How can a small helical binder cover a patch of leucine and aromatic side chains while also satisfying the polar loops beside it? That is the problem posed by this site on a putative bacilliredoxin of the YphP/YqiW family from Chitinophaga.

Target sequence: MPYSPLLIKPFRDELMDVGVKELLTPEEVDKIMAQDGTTLVVINSVCGCAAGMARPAIRMVMENAGVKKPDRVVSVFAGQDLEATARFRNYIADIPPSSPSIAMFKDRELIYFLPKHRIEGRDAHALAEELTGVFEEFLAV

Starting minibinder, 64 residues: SAATDRLRSTPELKAALREELASFLRRVARYGFAALASEDDEDNNALFELELLTQLMEMVLRNQ

Co-folded model of the target and the binder:
């Protein structure tokens, strides 16, 4: 059940303000998922662990000029942008749905996935360090 | 979040929050929170809605 756009706008803005591109339609998802190179997909959520852990961690890595970033950093908003989220999940159909979650692709292959249960209760700084390590491993090639 | 701390609380946001809170409380009164929270929706159930409303209420209260 999607909420009023006004209620969820702060959660959209939090990611867009740091350079994350929202994917609002299945067509936008397909366009991104067709690209070679590296893509980070943030599955956004209204839940508390997105607010306290996932989005702050994304902000930390995006604002750190010393961290090399994927070619594309995008999001789908689970529970709000229903068709875009469902289309993205078709690309990871073998993974049970959870939100928030974070996926990374290299040359259209899924190379990293972090489900909700691995985000809950974590220090946002620790999550940012994990993401930085993933970037260092897979972007250096 | 720093981004939500910088967003100003507008009369329109406050009105939308009041309406959603009222709707949420009416649904809880009619169906019970436990039933609404146990719905099998991986992305949005009553627990998600409670967390949303809590975050927005805290933002509004901080801006007084």
């Amino acid at each position: 059940m999607p909420y009023s756009p006004l209620l969820i706008k702060p959660f959209r803005d939090e990611l867009m303000d740091v350079g994350v591109k929202e994917l609002l339609t299945p067509e936008e998802v397909d366009k991104i998922m067709a690209q070679d190179g590296t893509t980070l997909v943030v599955i956004n959520s209204v839940c508390g662990c997105a607010a306290g852990m996932a989005r702050p961690a994304i902000r930390m890595v995006m604002e750190n000029a010393g961290v090399k970033k994927p070619d594309r950093v995008v999001s789908v908003f689970a529970g709000q942008d229903l068709e875009a989220t469902a289309r993205f999940r078709n690309y990871i159909a073998d993974i049970p749905p959870s939100s928030p979650s974070i996926a990374m692709f290299k040359d259209r292959e899924l190379i990293y996935f972090l489900p909700k249960h691995r985000i809950e209760g974590r220090d946002a700084h620790a999550l940012a360090e994990e993401l930085t390590g993933v970037f260092e491993e897979f972007l250096a090639v | 979040s720093a981004a939500t701390d910088r967003l100003r609380s507008t009369p329109e946001l406050k009105a939308a929050l009041r309406e959603e809170l009222a709707s949420f409380l009416r649904r809880v009164a009619r169906y019970g929170f436990a039933a609404l929270a146990s719905e099998d929706d991986e992305d949005n159930n009553a627990l998600f809605e409670l967390e949303l409303l809590t975050q927005l209420m805290e933002m509004v209260l901080r801006n007084q």

All structures and outcomes here come from computed models of the complex, not from measurements. Each design is compared with the parent, meaning the best design so far. Substitutions are always in the binder, and target residues are identified as such.

What happens with A3N/L52S?

Prediction: The pair is computed to be unfavorable. Asn3 gives up alanine's contact with target Glu14. Ser52 still meets target Tyr3 and Val46 but no longer reaches Phe11, and the binder shifts. Lost nonpolar surface at position 52 is a plausible cause, although the two substitutions are not separated here.

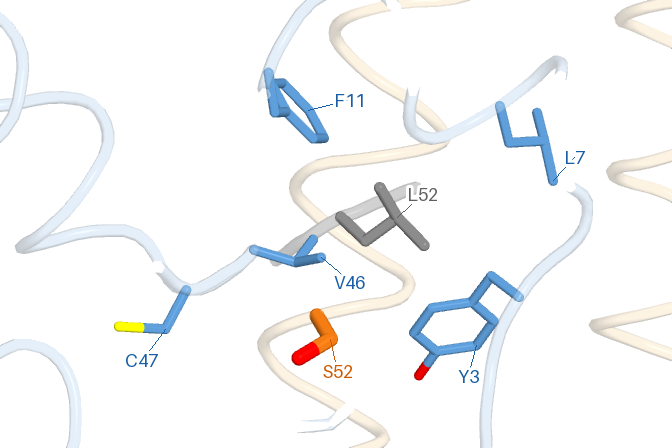
L52S, with the old side chain in gray, the new one in orange, and target Tyr3, Phe11, Val46 and their neighbors in blue. Each close-up shows one of several predicted models, with close polar atoms joined by dashes; some don't hold up in repeat predictions, and the text doesn't count them.

How does the binder respond to E20L/D43K?

Prediction: Predicted binding is greatly reduced. In the parent, Glu20 rests against target Tyr3 and Leu7, while the loop residue Asp43 forms a salt bridge with target Arg89 and a hydrogen bond to target Ser99. The variant cannot be placed reliably. Lysine may repel the arginine, but either substitution could contribute.

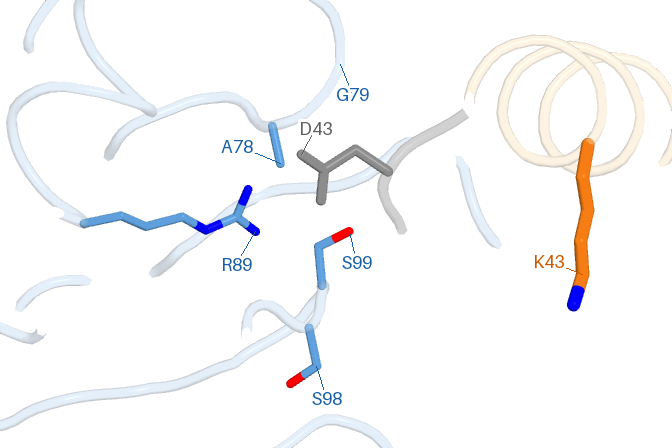
D43K overlaid on the parent's pose, near target Ala78, Arg89 and Ser99.

What does A3S do?

Prediction: It is predicted to be tolerated, with no advantage, so the parent stays. Position 3, in the first helix, loses its contact with target Glu14, while binder Arg6 picks up target Asp13 and Asp17. These changes may offset each other.

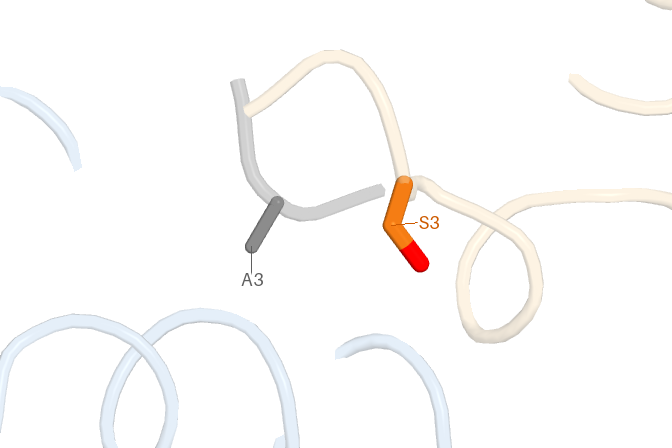
A3S, with the parent overlaid on the new pose and no target residue near enough to show.

What is the effect of L52M?

Prediction: This substitution is computed to be favorable and is carried forward. From the fourth helix, Met52 touches the same target residues as leucine: Tyr3, Phe11 and Val46. Nearby, binder Phe48, Glu51 and Gln55 gain packing against target Lys116, Gly48 and Ala51, respectively. The flexible, unbranched methionine may let the helix settle more closely.

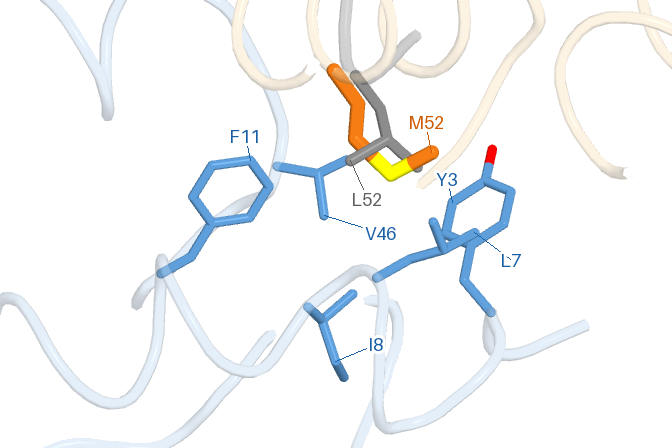
L52M among target Tyr3, Leu7, Ile8, Phe11 and Val46.

And M52I?

Prediction: Isoleucine is predicted to be severely damaging. Where methionine nestles among target Tyr3, Phe11 and Val46, the variant yields no dependable binding arrangement. Isoleucine branches next to the backbone, unlike leucine or methionine, which suggests that shape matters here along with hydrophobicity.

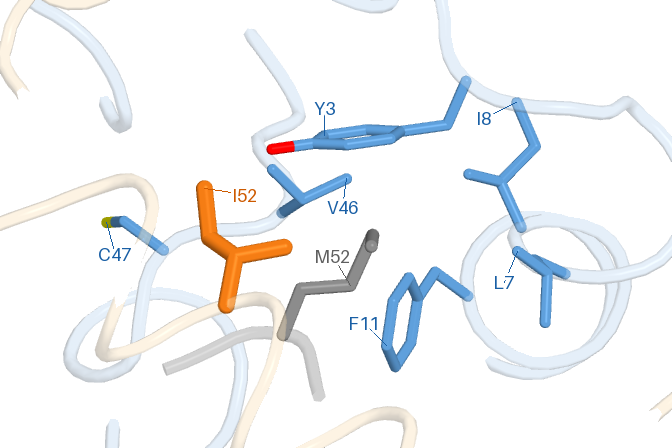
M52I beside target Tyr3, Phe11 and Val46.

How does E49Q fare?

Prediction: Predicted binding is sharply reduced. The parent's Glu49, in the fourth helix, lies against target Tyr3, and with glutamine the binder's placement becomes uncertain. The substitution keeps the size and removes the charge, but Glu49 has no salt bridge to the target, so the contacts do not explain the loss.

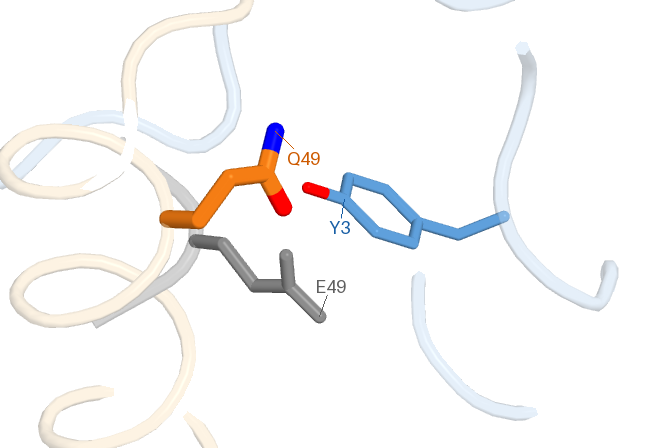
E49Q overlaid on the parent's pose, next to target Tyr3.

What follows from E42H/L56R?

Prediction: Together they are computed to be unfavorable. His42 keeps the backbone hydrogen bond to target Ser99 and touches target Pro97. Arg56 retains leucine's contacts with target Leu7 and Phe11, adding Pro10 and a hydrogen bond to the Leu7 backbone. However, binder Leu13 and Ala16 both lose that leucine, perhaps because a long, charged side chain disturbs the nonpolar patch.

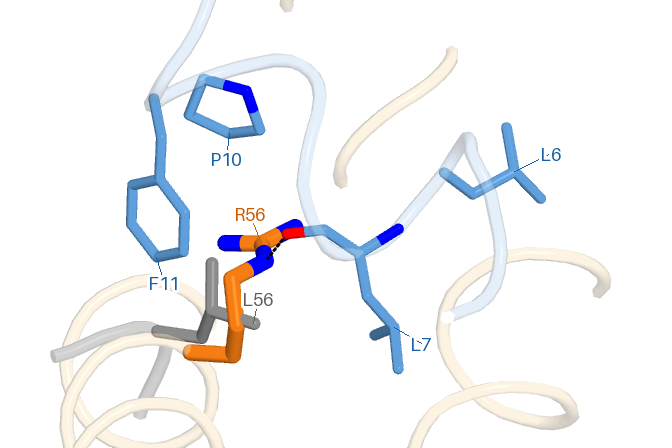
L56R with target Leu6, Leu7, Pro10 and Phe11.

What about M52R/M59S?

Prediction: The combination is predicted to be damaging. Arg52 hydrogen-bonds to target Tyr3 but loses target Phe11, while position 59 trades target Pro10 for Phe11 as the binder shifts. Both substitutions put polar groups against nonpolar surface, so either could be responsible.

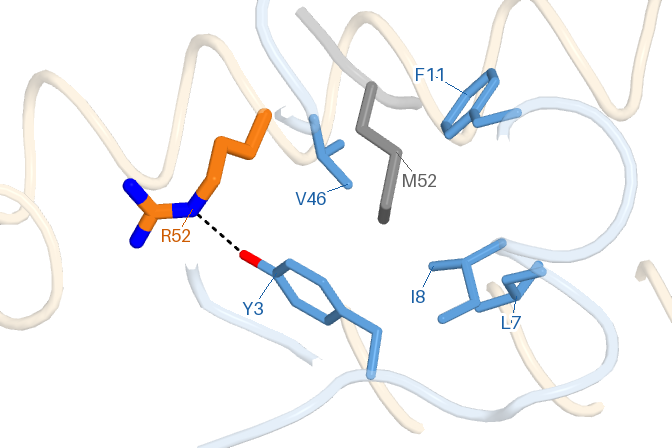
M52R facing target Tyr3, Phe11 and Val46.

How does E12W compare with the parent?

Prediction: It is computed to be strongly unfavorable. Glu12, in the second helix, only grazes target Leu6, whereas tryptophan presses against it. Meanwhile binder Ala16 loses that leucine and binder Glu20 loses target Tyr3. The bulky ring may make its contact at the expense of the rest of the helix.

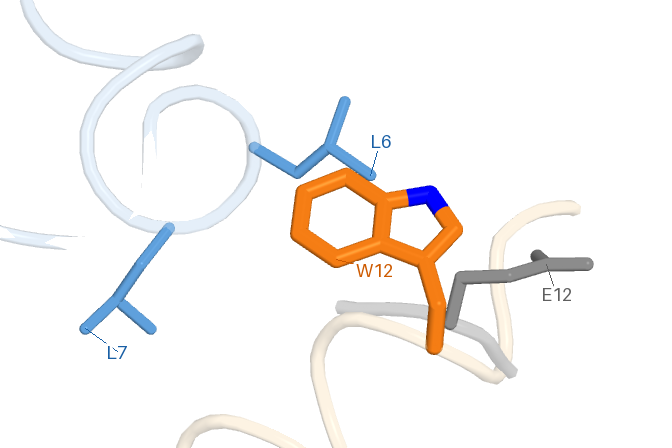
E12W alongside target Leu6 and Leu7.

What does L7E/N44F do?

Prediction: Predicted binding is reduced. Glu7 abandons leucine's contact with target Pro10. In the binder's loop, Phe44 touches target Met1, Pro2, Gly79 and Leu82, but cannot reproduce asparagine's hydrogen bonds to target Tyr3 and the Met1 backbone. The new packing apparently fails to repay the combined losses.

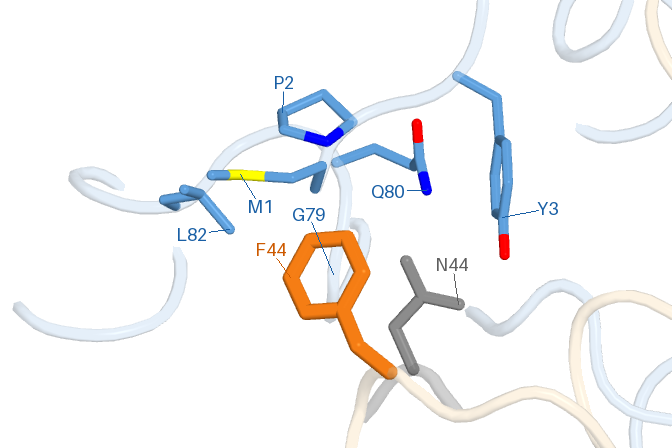
N44F near target Met1, Pro2, Tyr3, Gly79 and Leu82.

What happens with D43Y?

Prediction: The substitution is predicted to be highly damaging. No trustworthy pose emerges for comparison with aspartate's contacts at target Ala78, Arg89 and Ser99. Tyrosine cannot form the salt bridge, and its ring may also be too large for this spot.

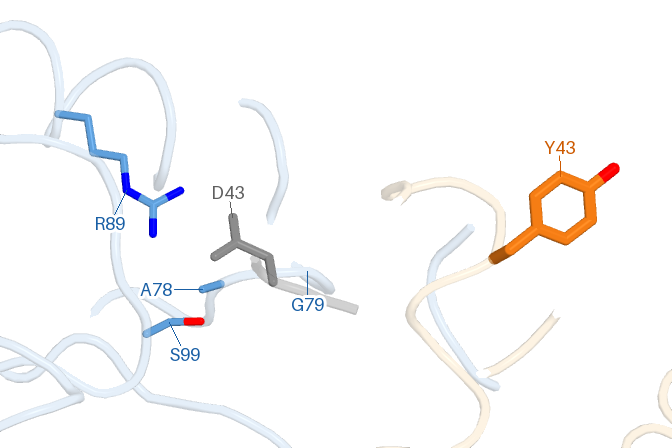
D43Y overlaid on the parent's pose, with target Ala78, Arg89 and Ser99.

How does L13F/Q55I fare?

Prediction: Predicted binding is improved, and this design becomes the parent. Leu13 reaches only target Leu7, while Phe13 spans target Leu6, Leu7 and Pro10. Ile55 keeps glutamine's contacts with target Phe11 and Ala51 using a wholly nonpolar side chain. Binder Thr4 also gains target Pro10, though binder Ala16 loses target Leu6. Better hydrophobic coverage is a likely reason, with credit going to the pair.

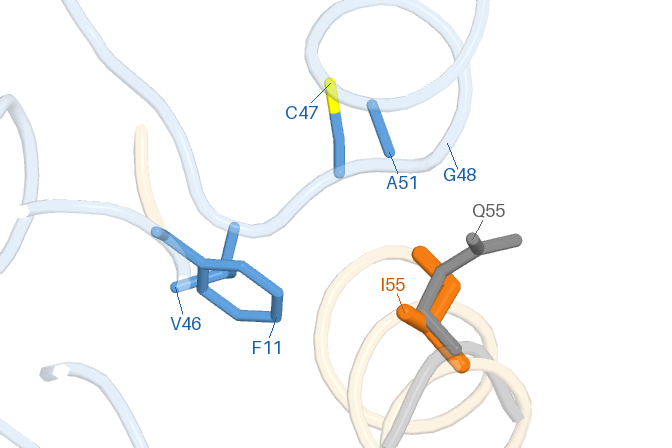
Q55I among target Phe11, Val46, Cys47, Gly48 and Ala51.

What is the effect of F48I?

Prediction: Predicted binding is essentially unchanged, and the parent keeps Phe48. Isoleucine holds on to target Cys47 but lets go of target Val46 and Lys116, suggesting that those two contacts add little.

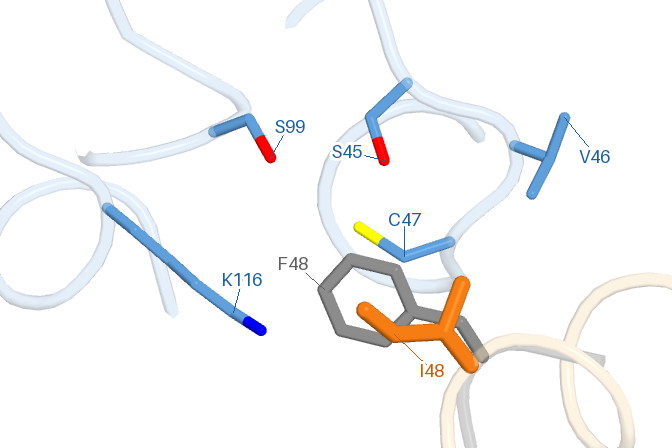
F48I near target Val46, Cys47 and Lys116.

And E51G?

Prediction: Glycine is computed to be unfavorable here. Glu51 lies against target Cys47 and Gly48 and hydrogen-bonds to the latter's backbone, whereas glycine merely brushes that loop. Binder Phe48 also loses target Lys116. Besides removing the hydrogen bond, glycine may loosen the fourth helix.

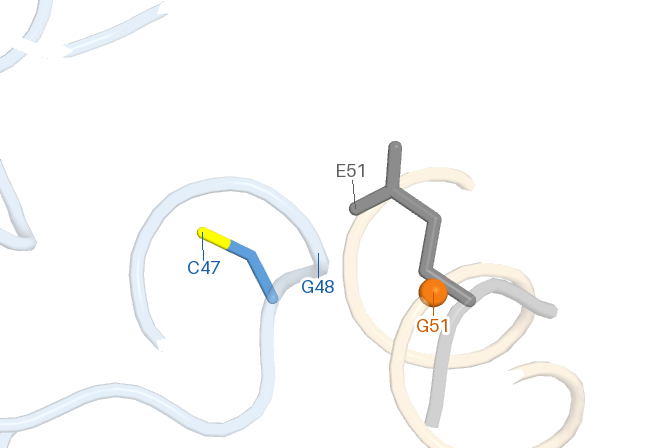
E51G next to target Cys47 and Gly48.

How does the binder respond to D43N?

Prediction: This design is predicted to be damaging to binding. Although close to aspartate in size, Asn43 keeps no lasting hold on target Ala78, Arg89 or Ser99, and neighboring Asn44 loses both its hydrogen bonds. Binder Glu42 takes over the salt bridge without making up the loss, which suggests that the charge is best placed at position 43.

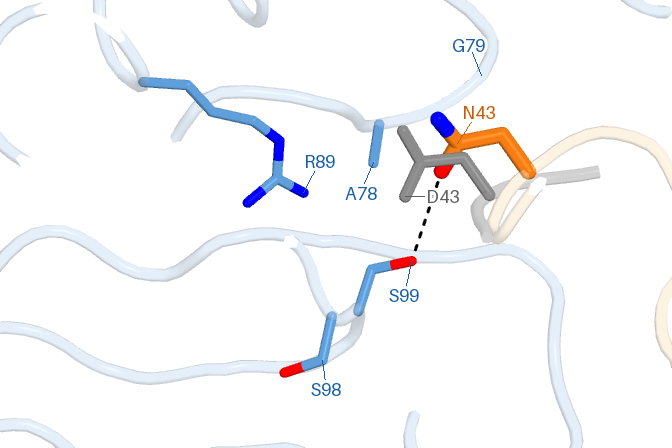
D43N with target Ala78, Arg89 and Ser99.

What does E51D do?

Prediction: Aspartate is predicted to be tolerated, but brings no gain and is not carried forward. It preserves the contacts with target Cys47 and Gly48, including the backbone hydrogen bond, although binder Phe48 loses target Lys116. Either acid seems able to reach this loop.

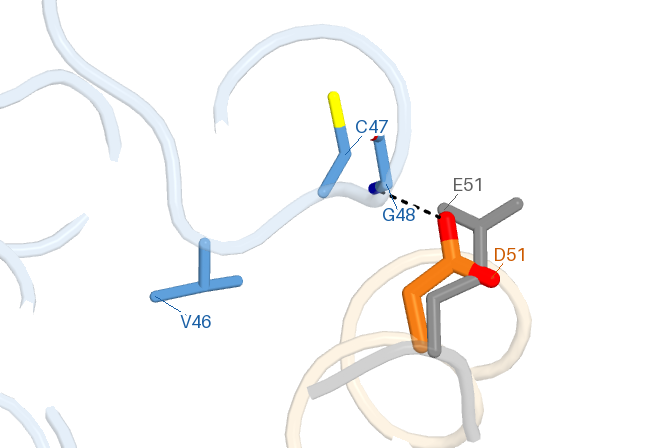
E51D beside target Val46, Cys47 and Gly48.

What about F48S?

Prediction: Predicted binding is about the same, so the parent stands. Of phenylalanine's partners, serine keeps only target Cys47. Binder Asn44 moves from target Tyr3 to Gly79, and binder Glu42 gains target Ser98. As with isoleucine, the ring at position 48 appears dispensable.

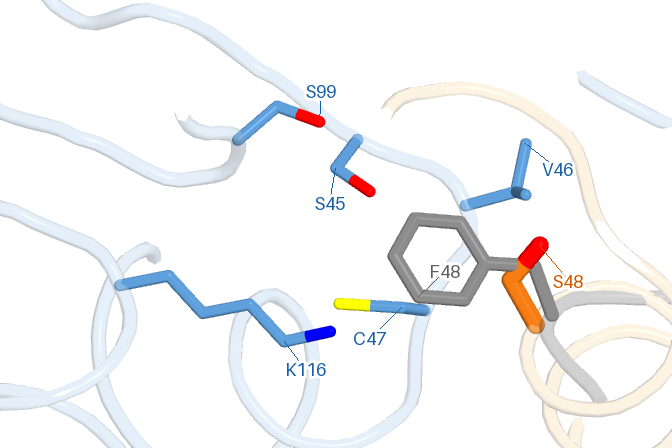
F48S facing target Val46, Cys47 and Lys116.

What happens with R8V?

Prediction: Valine is predicted to be highly advantageous and is kept. Arg8, in the first helix, has no persistent target contact, and Val8 only skims target Pro10. So slight a contact does not explain so large a gain, though an effect on how the helix sits is possible.

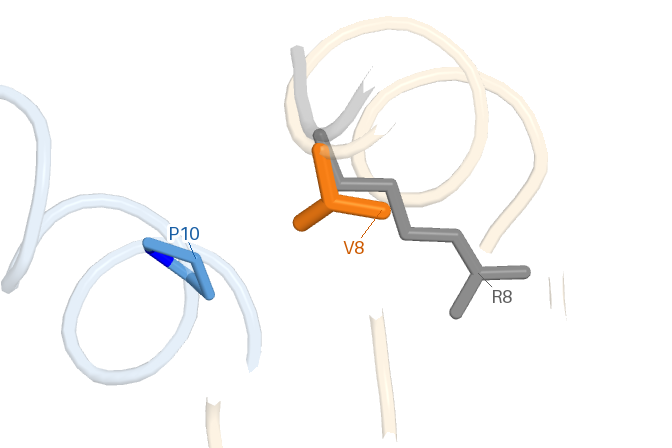
R8V near target Pro10.

The best design overall carries R8V/L13F/L52M/Q55I. Its interface is modelled with confidence, and its predicted binding is greatly improved over the start.

Final sequence: SAATDRLVSTPEFKAALREELASFLRRVARYGFAALASEDDEDNNALFELEMLTILMEMVLRNQ

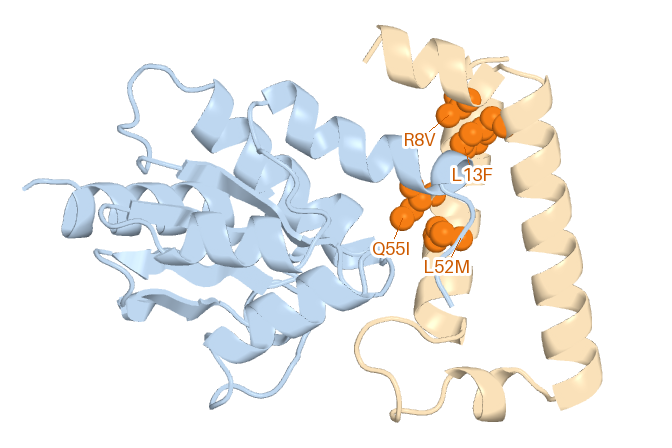
The final complex, with the target in pale blue, the binder in pale orange and the side chains of R8V/L13F/L52M/Q55I as orange spheres.

What, then, does this target want from a binder?

The predictions favor well-fitted nonpolar side chains over the target surface formed by Tyr3, Leu6, Leu7, Pro10, Phe11 and Val46. On the binder, that means methionine at 52 and the Phe13 and Ile55 pair, with Leu7, Leu56 and Met59 completing the cover. Valine is strongly preferred to arginine at position 8, for reasons the contacts leave open.

Around this patch, the predictions favor binder Asp43 facing target Arg89 and Ser99, either acid at position 51 for the target Gly48 backbone, and binder Glu49 beside target Tyr3. Binder Asn44 adds hydrogen bonds, although its contribution is not isolated. Positions 3 and 48 allow some variation.

The single changes to avoid are isoleucine at 52, tryptophan at 12, glycine at 51 and loss of the negative charge at 43 or 49. Polar or charged replacements at 7, 52, 56 and 59 are also disfavored, though that evidence comes only from paired substitutions.